Side-chain requirements of a minibinder against an integron gene cassette protein

The starting design is a 78-residue minibinder that lays its helix across the strands of its target, an integron gene cassette protein from Pirellulaceae.

Target sequence: MAETTTYFAAHSAASFDDVCTALRLRYGLPEFVVDWHDSWQYGSASTDDLWLNVTRAENNSAIETWMDQCPAGVNWQIIARFETEPADLVALLAVSLGSEPQRFQTNTG

Starting design: GEVVEVVRIAGFPVVVAKDGEKYYFYVFENDRLYFVLVISEKGKFTIERVPEKERNRVQDLVFAHGPRFLSIWRRLRA

Predicted complex (target, then binder):
């Protein structure tokens, strides 16, 4: 089946927990399965219709190191996988982050 | 290369081997090699041995767990 995966980046001092909570409540997701390593927090949650992975780092260079197309100067990576993109996803990310997310990679397959 | 660690990441068994300045993460699924993540001396990720049809799935897996891979690499090279 054709699913789309979209990568978003942002620079924001927003709380990891606040962003995850906003996404969880809006989309009826279960609690994010969260981990923390060094200066990164990251976690995933899904329903049948939407899978989300959220990563926040204190050090933008780590994100830039592993992602060729990632914009410079970002400390957030959000990955969303869906058959149809939720119409309010970008708006919700912008509000919860307090900055406009940059879509930098989209894969279909 | 020299095996230096065996771990689980995202439920997959992973064998980590050092060869020169590079670290090779052999990621297994159902007892078969699924893909190899190579982390260079400078921390750059390169995904190898992935069939073309699996490339997007593997890319998403690696980037979703990037902090875990990099954390292991930093510890082992210290």
């Amino acid at each position: 089946m054709a699913e789309t995966t979209t990568y978003f980046a942002a620079h924001s001092a927003a709380s990891f927990d606040d962003v995850c909570t906003a996404l969880r409540l809006r989309y009826g997701l279960p609690e994010f399965v969260v981990d923390w390593h060094d200066s990164w927090q990251y976690g995933s949650a899904s329903t049948d219709d939407l899978w989300l992975n959220v990563t926040r780092a204190e050090n933008n260079s780590a994100i830039e190191t592993w992602m060729d197309q990632c914009p410079a100067g970002v400390n957030w990576q959000i990955i969303a996988r869906f058959e149809t993109e939720p119409a309010d996803l970008v708006a919700l990310l912008a509000v919860s982050l307090g900055s406009e997310p940059q879509r930098f990679q989209t894969n279909t397959g | 290369g020299e095996v230096v660690e065996v771990v689980r990441i995202a439920g997959f068994p992973v064998v980590v081997a050092k060869d020169g300045e590079k670290y090779y993460f052999y990621v297994f699924e159902n007892d078969r090699l699924y893909f190899v993540l190579v982390i260079s001396e400078k921390g750059k990720f390169t995904i190898e041995r992935v069939p073309e049809k699996e490339r997007n799935r593997v890319q998403d897996l690696v980037f979703a767990h990037g902090p875990r891979f990099l954390s292991i690499w930093r510890r082992l090279r210290a």

Along the binder's helix, Asp60 hydrogen-bonds to target Thr5 and Tyr7, Phe63 lies against target Tyr7, Trp66 and Met67, and Ala64 meets target Trp51 and Asn53. Further on, binder Pro67 and Leu70 cover target Trp40 and Trp66, Arg68 rests on target His37, and Arg74 forms a salt bridge with target Asp38. Phe45, on the binder's fifth strand, also reaches target Trp66.

All structures and binding outcomes described here are computed, and none is measured. Each step is compared with the parent sequence, the best design up to that point, and its substitutions are discarded unless stated otherwise. Residues belong to the binder unless assigned to the target.

Step 1. If the binder undergoes p.Gly43Lys, p.Phe45Asp, p.Gln59Asn and p.Asp60Asn, its complex is predicted to form far less readily. No reliable bound arrangement emerges, so the cause can only be inferred. A carboxylate replaces the ring that lies on target Trp66, and the side chain bonded to target Thr5 and Tyr7 loses its charge. Either change could be costly.

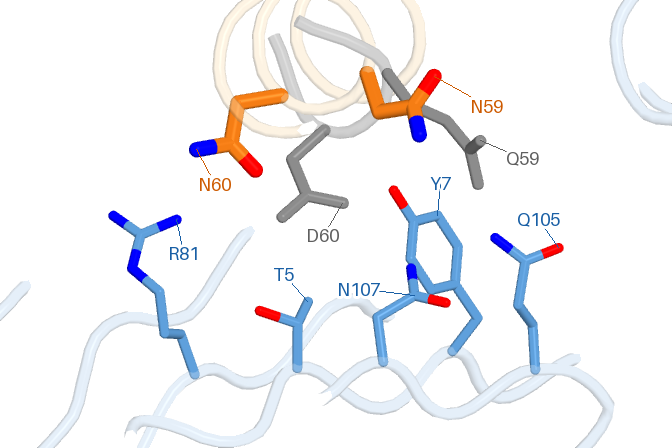
Substitutions p.Asp60Asn and p.Gln59Asn are laid onto the parent pose near target Thr5, Tyr7 and Arg81, with old side chains gray, new ones orange and target residues blue. Throughout, dashed lines are the polar contacts of just the one model drawn; the text counts only contacts that most of the models share.

Step 2. The combination of p.Gln59Ala, p.Asp60Glu, p.Pro67Arg and p.Arg74Asp appears to impair predicted binding severely. The variant cannot be placed with confidence. Plausibly, arginine is too long and polar for the proline's seat among target Trp40, Tyr42 and Trp66, while Asp74 turns the attraction to target Asp38 into repulsion.

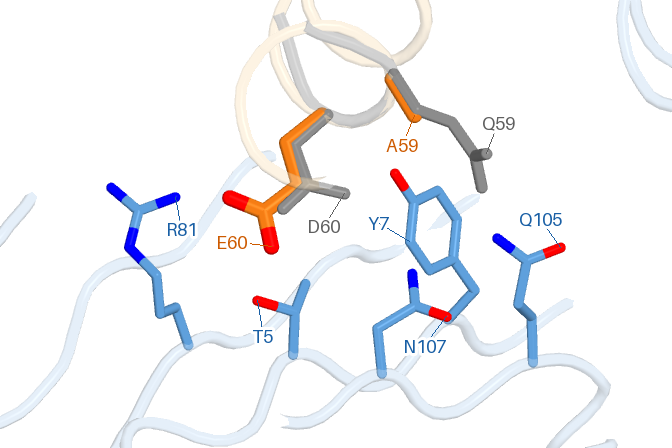
Substitutions p.Asp60Glu and p.Gln59Ala are superposed on the parent pose beside target Thr5, Tyr7 and Gln105.

Step 3. With p.Phe45Trp and p.Pro67Trp, the binder is expected to bind less tightly. Both original residues touch target Trp66, but the variant has no dependable pose. Although this surface is aromatic, it may lack room for one or both of the bulky indole rings.

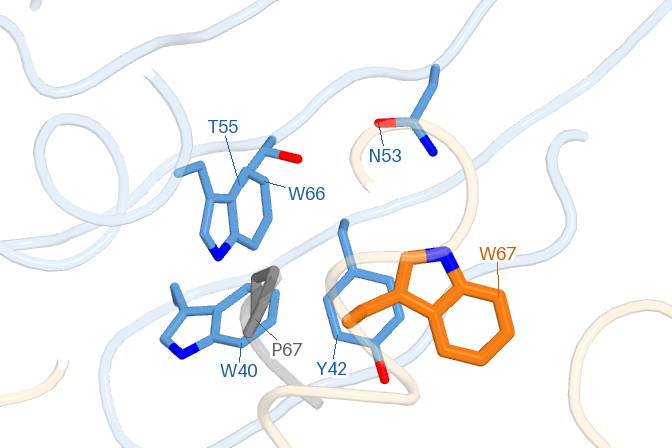
Substitution p.Pro67Trp is shown among target Trp40, Tyr42 and Trp66.

Step 4. For p.Phe45Met with p.Gly66Ala, the prediction is greatly enhanced binding. Met45 keeps the contact with target Trp66, and Ala66 now presses on that ring, which glycine only grazes. The added methyl group probably fills a gap and steadies the helix, and flexible methionine may adapt well beside it, though their contributions cannot be separated. Both substitutions enter the parent sequence.

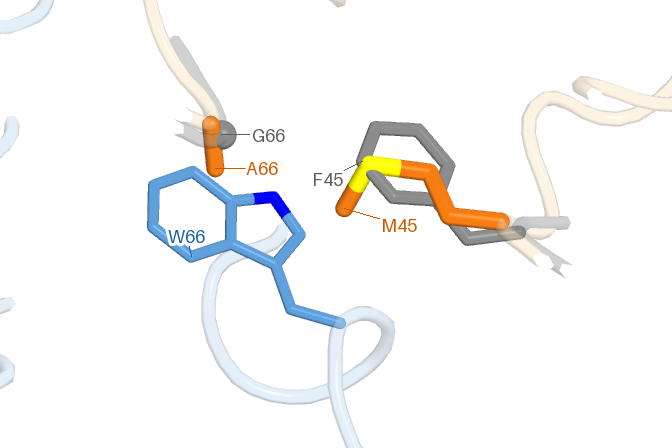
Substitutions p.Phe45Met and p.Gly66Ala are shown with target Trp66.

Step 5. If p.Gln59Leu, p.Asp60Glu, p.Phe63Arg and p.Ser71Glu are introduced, the computed verdict is a large impairment. Leu59 settles on target Met67, and Glu60 keeps the salt bridge that the parent now makes with target Arg81. Arg63 gains hydrogen bonds to target Gln105 and the backbone of target Asp68 but leaves target Trp66. Glu71 stays against target His37, while binder Arg68 loses that contact. The new polar bonds seem a poor exchange for the lost packing.

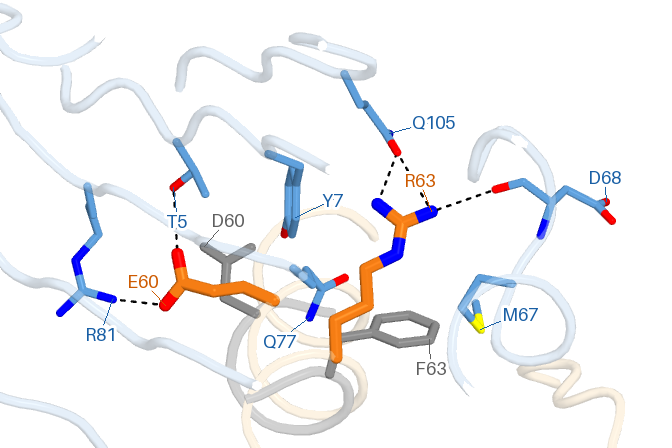
Substitutions p.Phe63Arg and p.Asp60Glu are shown with target Tyr7, Met67, Asp68, Arg81 and Gln105.

Step 6. When p.Tyr23Phe and p.Phe63Gly are introduced, the modelled complex is much weaker. Position 23, on the third strand, makes no lasting target contact. Gly63 retains the backbone hydrogen bond to target Gln77 but surrenders all packing against target Tyr7, Trp66 and Met67. New hydrogen bonds from Gln59 to target Tyr7 and Asn107 apparently cannot replace the ring.

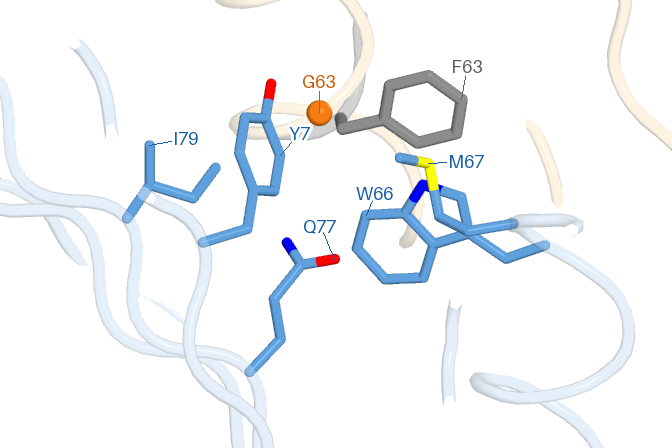
Substitution p.Phe63Gly is shown beside target Tyr7, Trp66 and Met67.

Step 7. If the binder undergoes p.Gly1Met and p.Phe63Gly, the complex is predicted to form far less readily. The terminal residue does not engage the target, and the ring's contacts vanish again. Ala64 also loses its packing against target Asn53, while Gln59 gains a hydrogen bond to target Gln105. Since this step and the previous one share only p.Phe63Gly, that substitution is the likely cause.

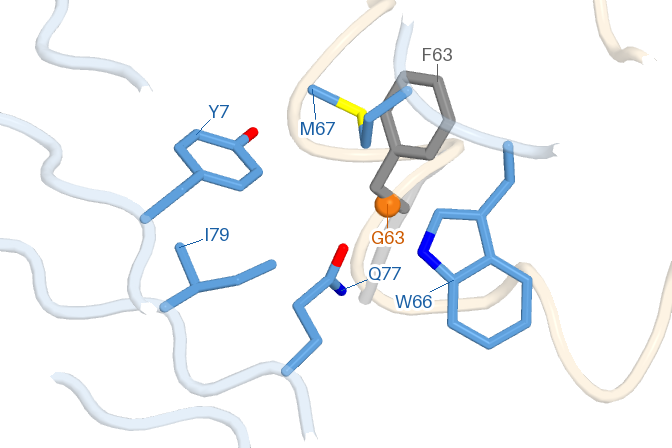
Substitution p.Phe63Gly is shown with target Tyr7, Trp66, Met67, Gln77 and Ile79.

Step 8. Together, p.Asn56Gln, p.Asp60Ser, p.Ala64Val and p.Pro67Asp appear to impair modelled binding greatly. No trustworthy pose remains to show whether Gln56 inherits the contact with target Asn107. Serine cannot form the salt bridge to target Arg81, branched valine may crowd target Trp51 and Asn53, and aspartate would bring a charge into the proline's aromatic site.

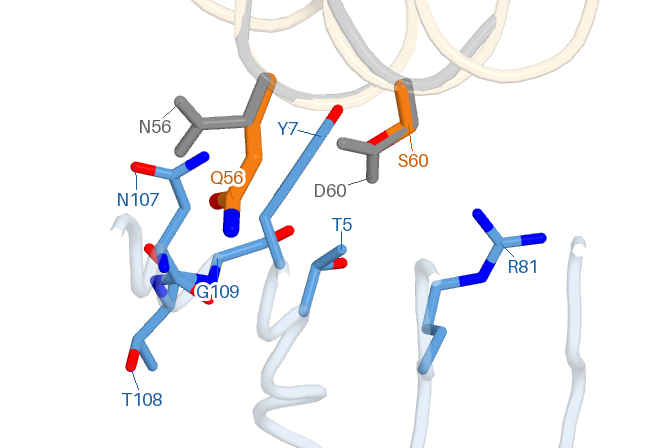
Substitutions p.Asp60Ser and p.Asn56Gln are laid onto the parent pose near target Thr5, Arg81 and Asn107.

Step 9. With p.Pro67Thr and p.Leu70Met, the binder is expected to bind much less tightly. Met70 preserves the leucine's contacts, whereas Thr67 keeps target Trp40 and Tyr42 but no longer reaches target Trp66. A new backbone hydrogen bond from Gly43 to target Thr65 does not compensate. The compact proline ring may fit these aromatic faces better than threonine, although methionine could share the blame.

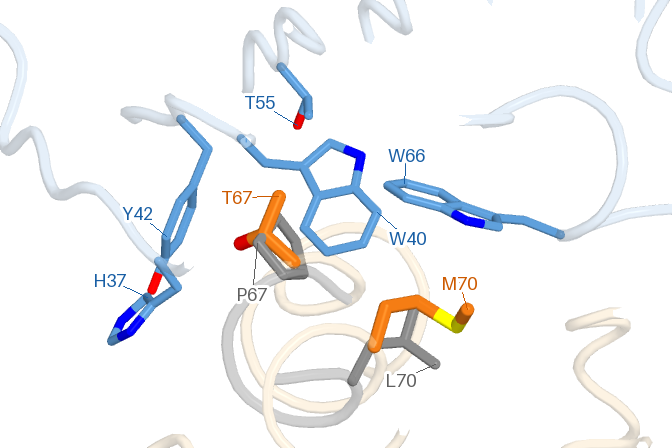
Substitutions p.Pro67Thr and p.Leu70Met are shown against target Trp40, Tyr42 and Trp66.

Step 10. For p.Phe63Gln with p.Arg68Met, the prediction is reduced binding. Met68 still rests on target His37. Gln63 touches target Tyr7, Trp66 and Met67 as phenylalanine does, but the backbone hydrogen bond to target Gln77 is lost. The retained packing may explain why the penalty is milder than in the variants with glycine or arginine here.

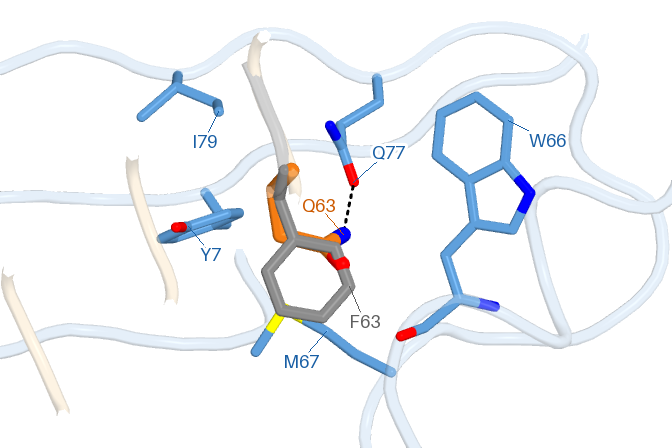
Substitution p.Phe63Gln is shown with target Tyr7, Trp66, Met67 and Gln77.

Step 11. If p.Asp60Asn and p.Arg68Glu are introduced, the computed verdict is a severe impairment. The binder's placement becomes uncertain. Asparagine has nearly the shape of aspartate but lacks the charge that pairs with target Arg81, which suggests that this charge matters. The charge reversal beside target His37 may also contribute.

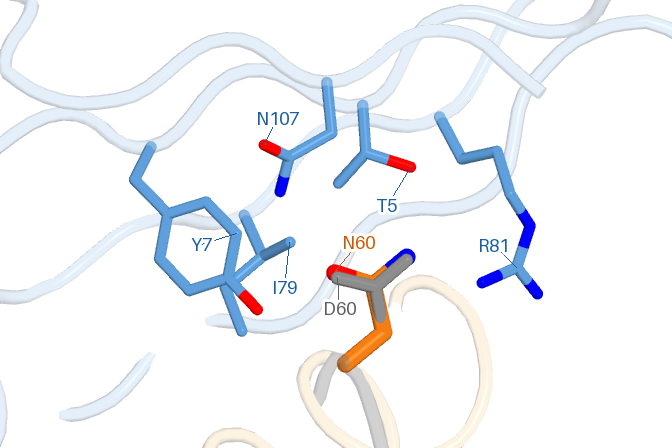
Substitution p.Asp60Asn is superposed on the parent pose near target Thr5, Tyr7 and Arg81.

Step 12. When p.Arg8Glu, p.Tyr23Phe, p.Tyr26Glu and p.Glu29Ala are introduced, the modelled complex is tighter. These positions lie on the first and third strands and make no persistent target contact before or after, so the contacts do not explain the gain. All four substitutions join the parent sequence.

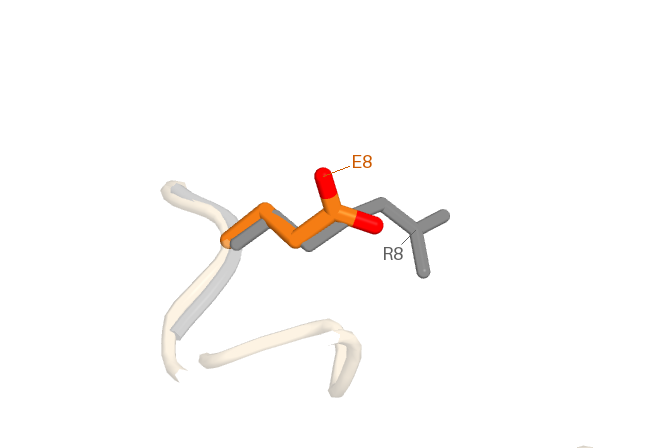
Substitution p.Arg8Glu is shown, with no target residue near enough to be drawn.

Step 13. If the binder undergoes p.Phe63Arg and p.Arg68Gln, its complex is predicted to form much less readily. Gln68 remains on target His37, but Arg63 again trades contact with target Trp66 for a hydrogen bond to target Gln105. Elsewhere, Lys44 loses its salt bridge to target Asp68 and Arg57 its packing against target Arg81, while Ser71 gains a hydrogen bond to target Asp38. The result is consistent with a preference for the phenyl ring at position 63.

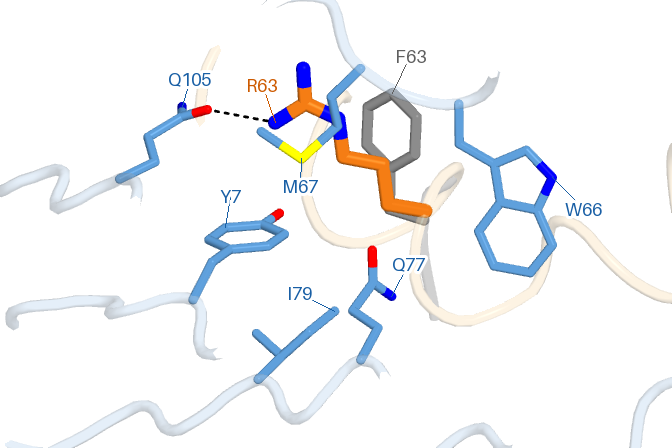
Substitution p.Phe63Arg is shown beside target Tyr7, Trp66, Met67 and Gln105.

Step 14. The pair p.Tyr34Leu and p.Asp60Glu appears to leave predicted binding about the same, and the parent sequence is retained. Position 34, on the fourth strand, lies outside the interface. Glu60 preserves the contacts with target Thr5, Trp51 and Arg81, and its hydrogen bond with target Tyr7 now involves backbone. Nearby, Arg57 exchanges target Glu3 and Arg81 for the backbone of target Gly109, and Gln59 engages target Tyr7. Either acid thus seems acceptable, so the losses in steps 2 and 5 probably stem from the accompanying substitutions.

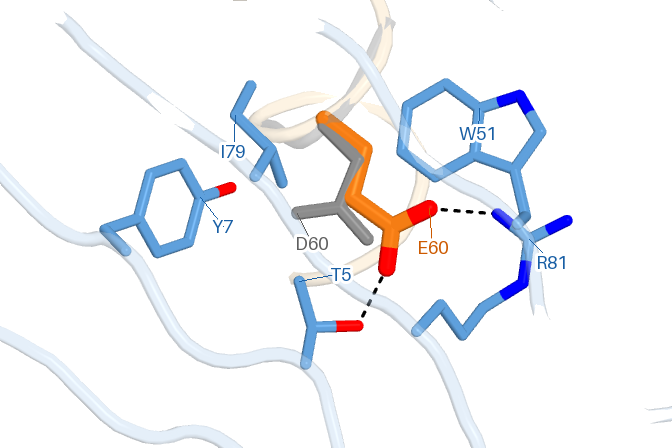
Substitution p.Asp60Glu is shown with target Thr5, Tyr7, Trp51 and Arg81.

Step 15. With p.Gln59Lys, p.Phe63Leu, p.Ala64Leu and p.Pro67Leu, the binder is expected to bind far less tightly. No convincing pose is found once leucine replaces three differently shaped residues that face the target's aromatic side chains. Hydrophobicity alone seems insufficient, although the lysine at the edge of the site may also play a part.

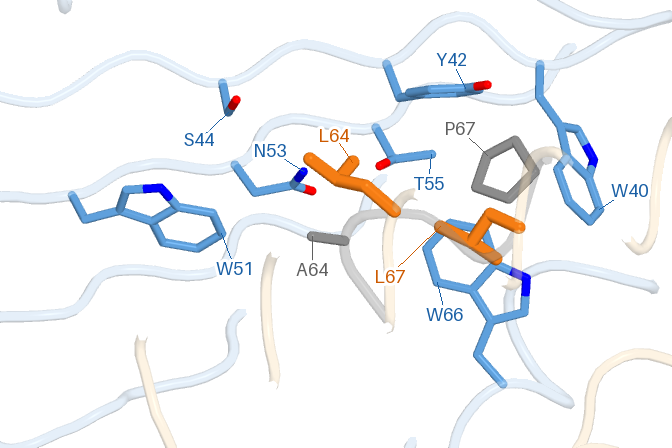
Substitutions p.Ala64Leu and p.Pro67Leu are shown among target Trp40, Tyr42, Trp51, Asn53 and Trp66.

Step 16. For p.Ala64Gln with p.Arg68Tyr, the prediction is sharply reduced binding, with no well-defined complex. Ala64 sits close against target Trp51 and Asn53, with a backbone hydrogen bond to the latter. Glutamine, like valine and leucine, is probably too large for this space, though an effect of tyrosine near target His37 cannot be excluded.

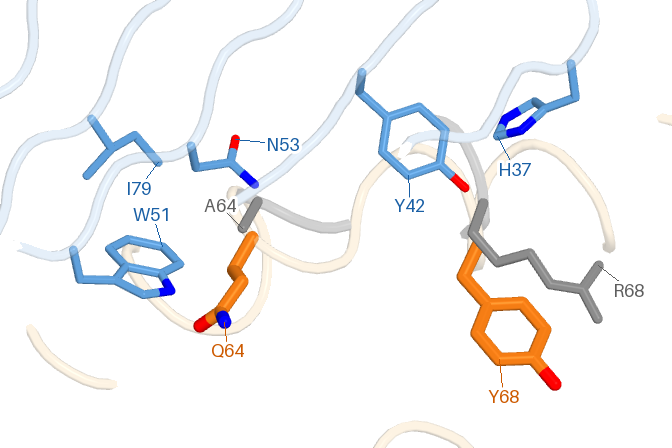
Substitutions p.Ala64Gln and p.Arg68Tyr are shown with target His37, Trp51 and Asn53.

Step 17. If p.Lys44Glu, p.Asp60Ser, p.Ala64Val and p.Leu70Lys are introduced, the computed verdict is a large impairment. The variant's pose is unresolved. Judging from the parent, it would forfeit the salt bridges to target Asp68 and Arg81, crowd position 64, and put a charged residue where leucine covers target Trp40 and Trp66.

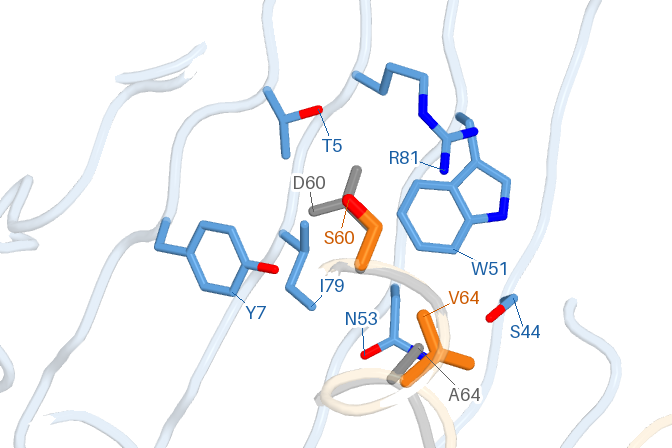
Substitutions p.Asp60Ser and p.Ala64Val are laid onto the parent pose near target Thr5, Trp51, Asn53 and Arg81.

The best design is that of step 12, which is predicted to bind far better than the starting design. It carries p.Phe45Met and p.Gly66Ala together with p.Arg8Glu, p.Tyr23Phe, p.Tyr26Glu and p.Glu29Ala.

Final design: GEVVEVVEIAGFPVVVAKDGEKFYFEVFANDRLYFVLVISEKGKMTIERVPEKERNRVQDLVFAHAPRFLSIWRRLRA

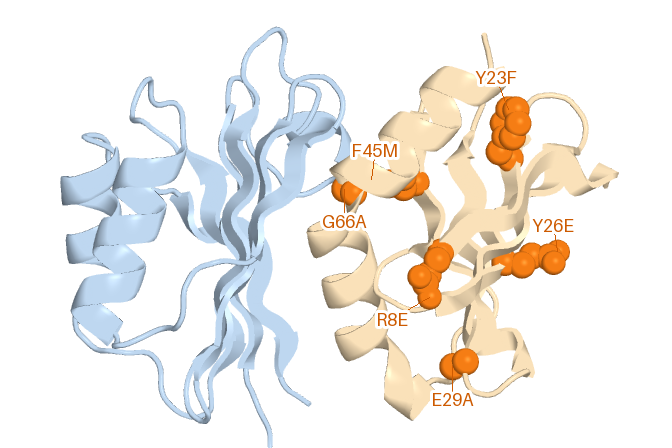
The whole final complex is shown with the target pale blue, the binder pale orange and the side chains that differ from the start as orange spheres.

The predictions favor a binder that surrounds target Trp66 with closely fitted nonpolar side chains: an aromatic ring at position 63, compact proline at 67, leucine at 70, and the pairing of Met45 with Ala66. They also favor a small residue at 64, against target Trp51 and Asn53, and either aspartate or glutamate at 60, facing target Thr5, Tyr7 and Arg81. Around this core, basic residues at 44, 57 and 74 pair with target Asp68, Glu3 and Asp38, respectively, and Arg68 rests on target His37. Because every step combines substitutions, these preferences remain inferences. The changes to avoid are removing the ring at 63, neutralizing 60, enlarging 64, replacing the proline at 67, and bringing charge into the aromatic patch, even where it offers new hydrogen bonds.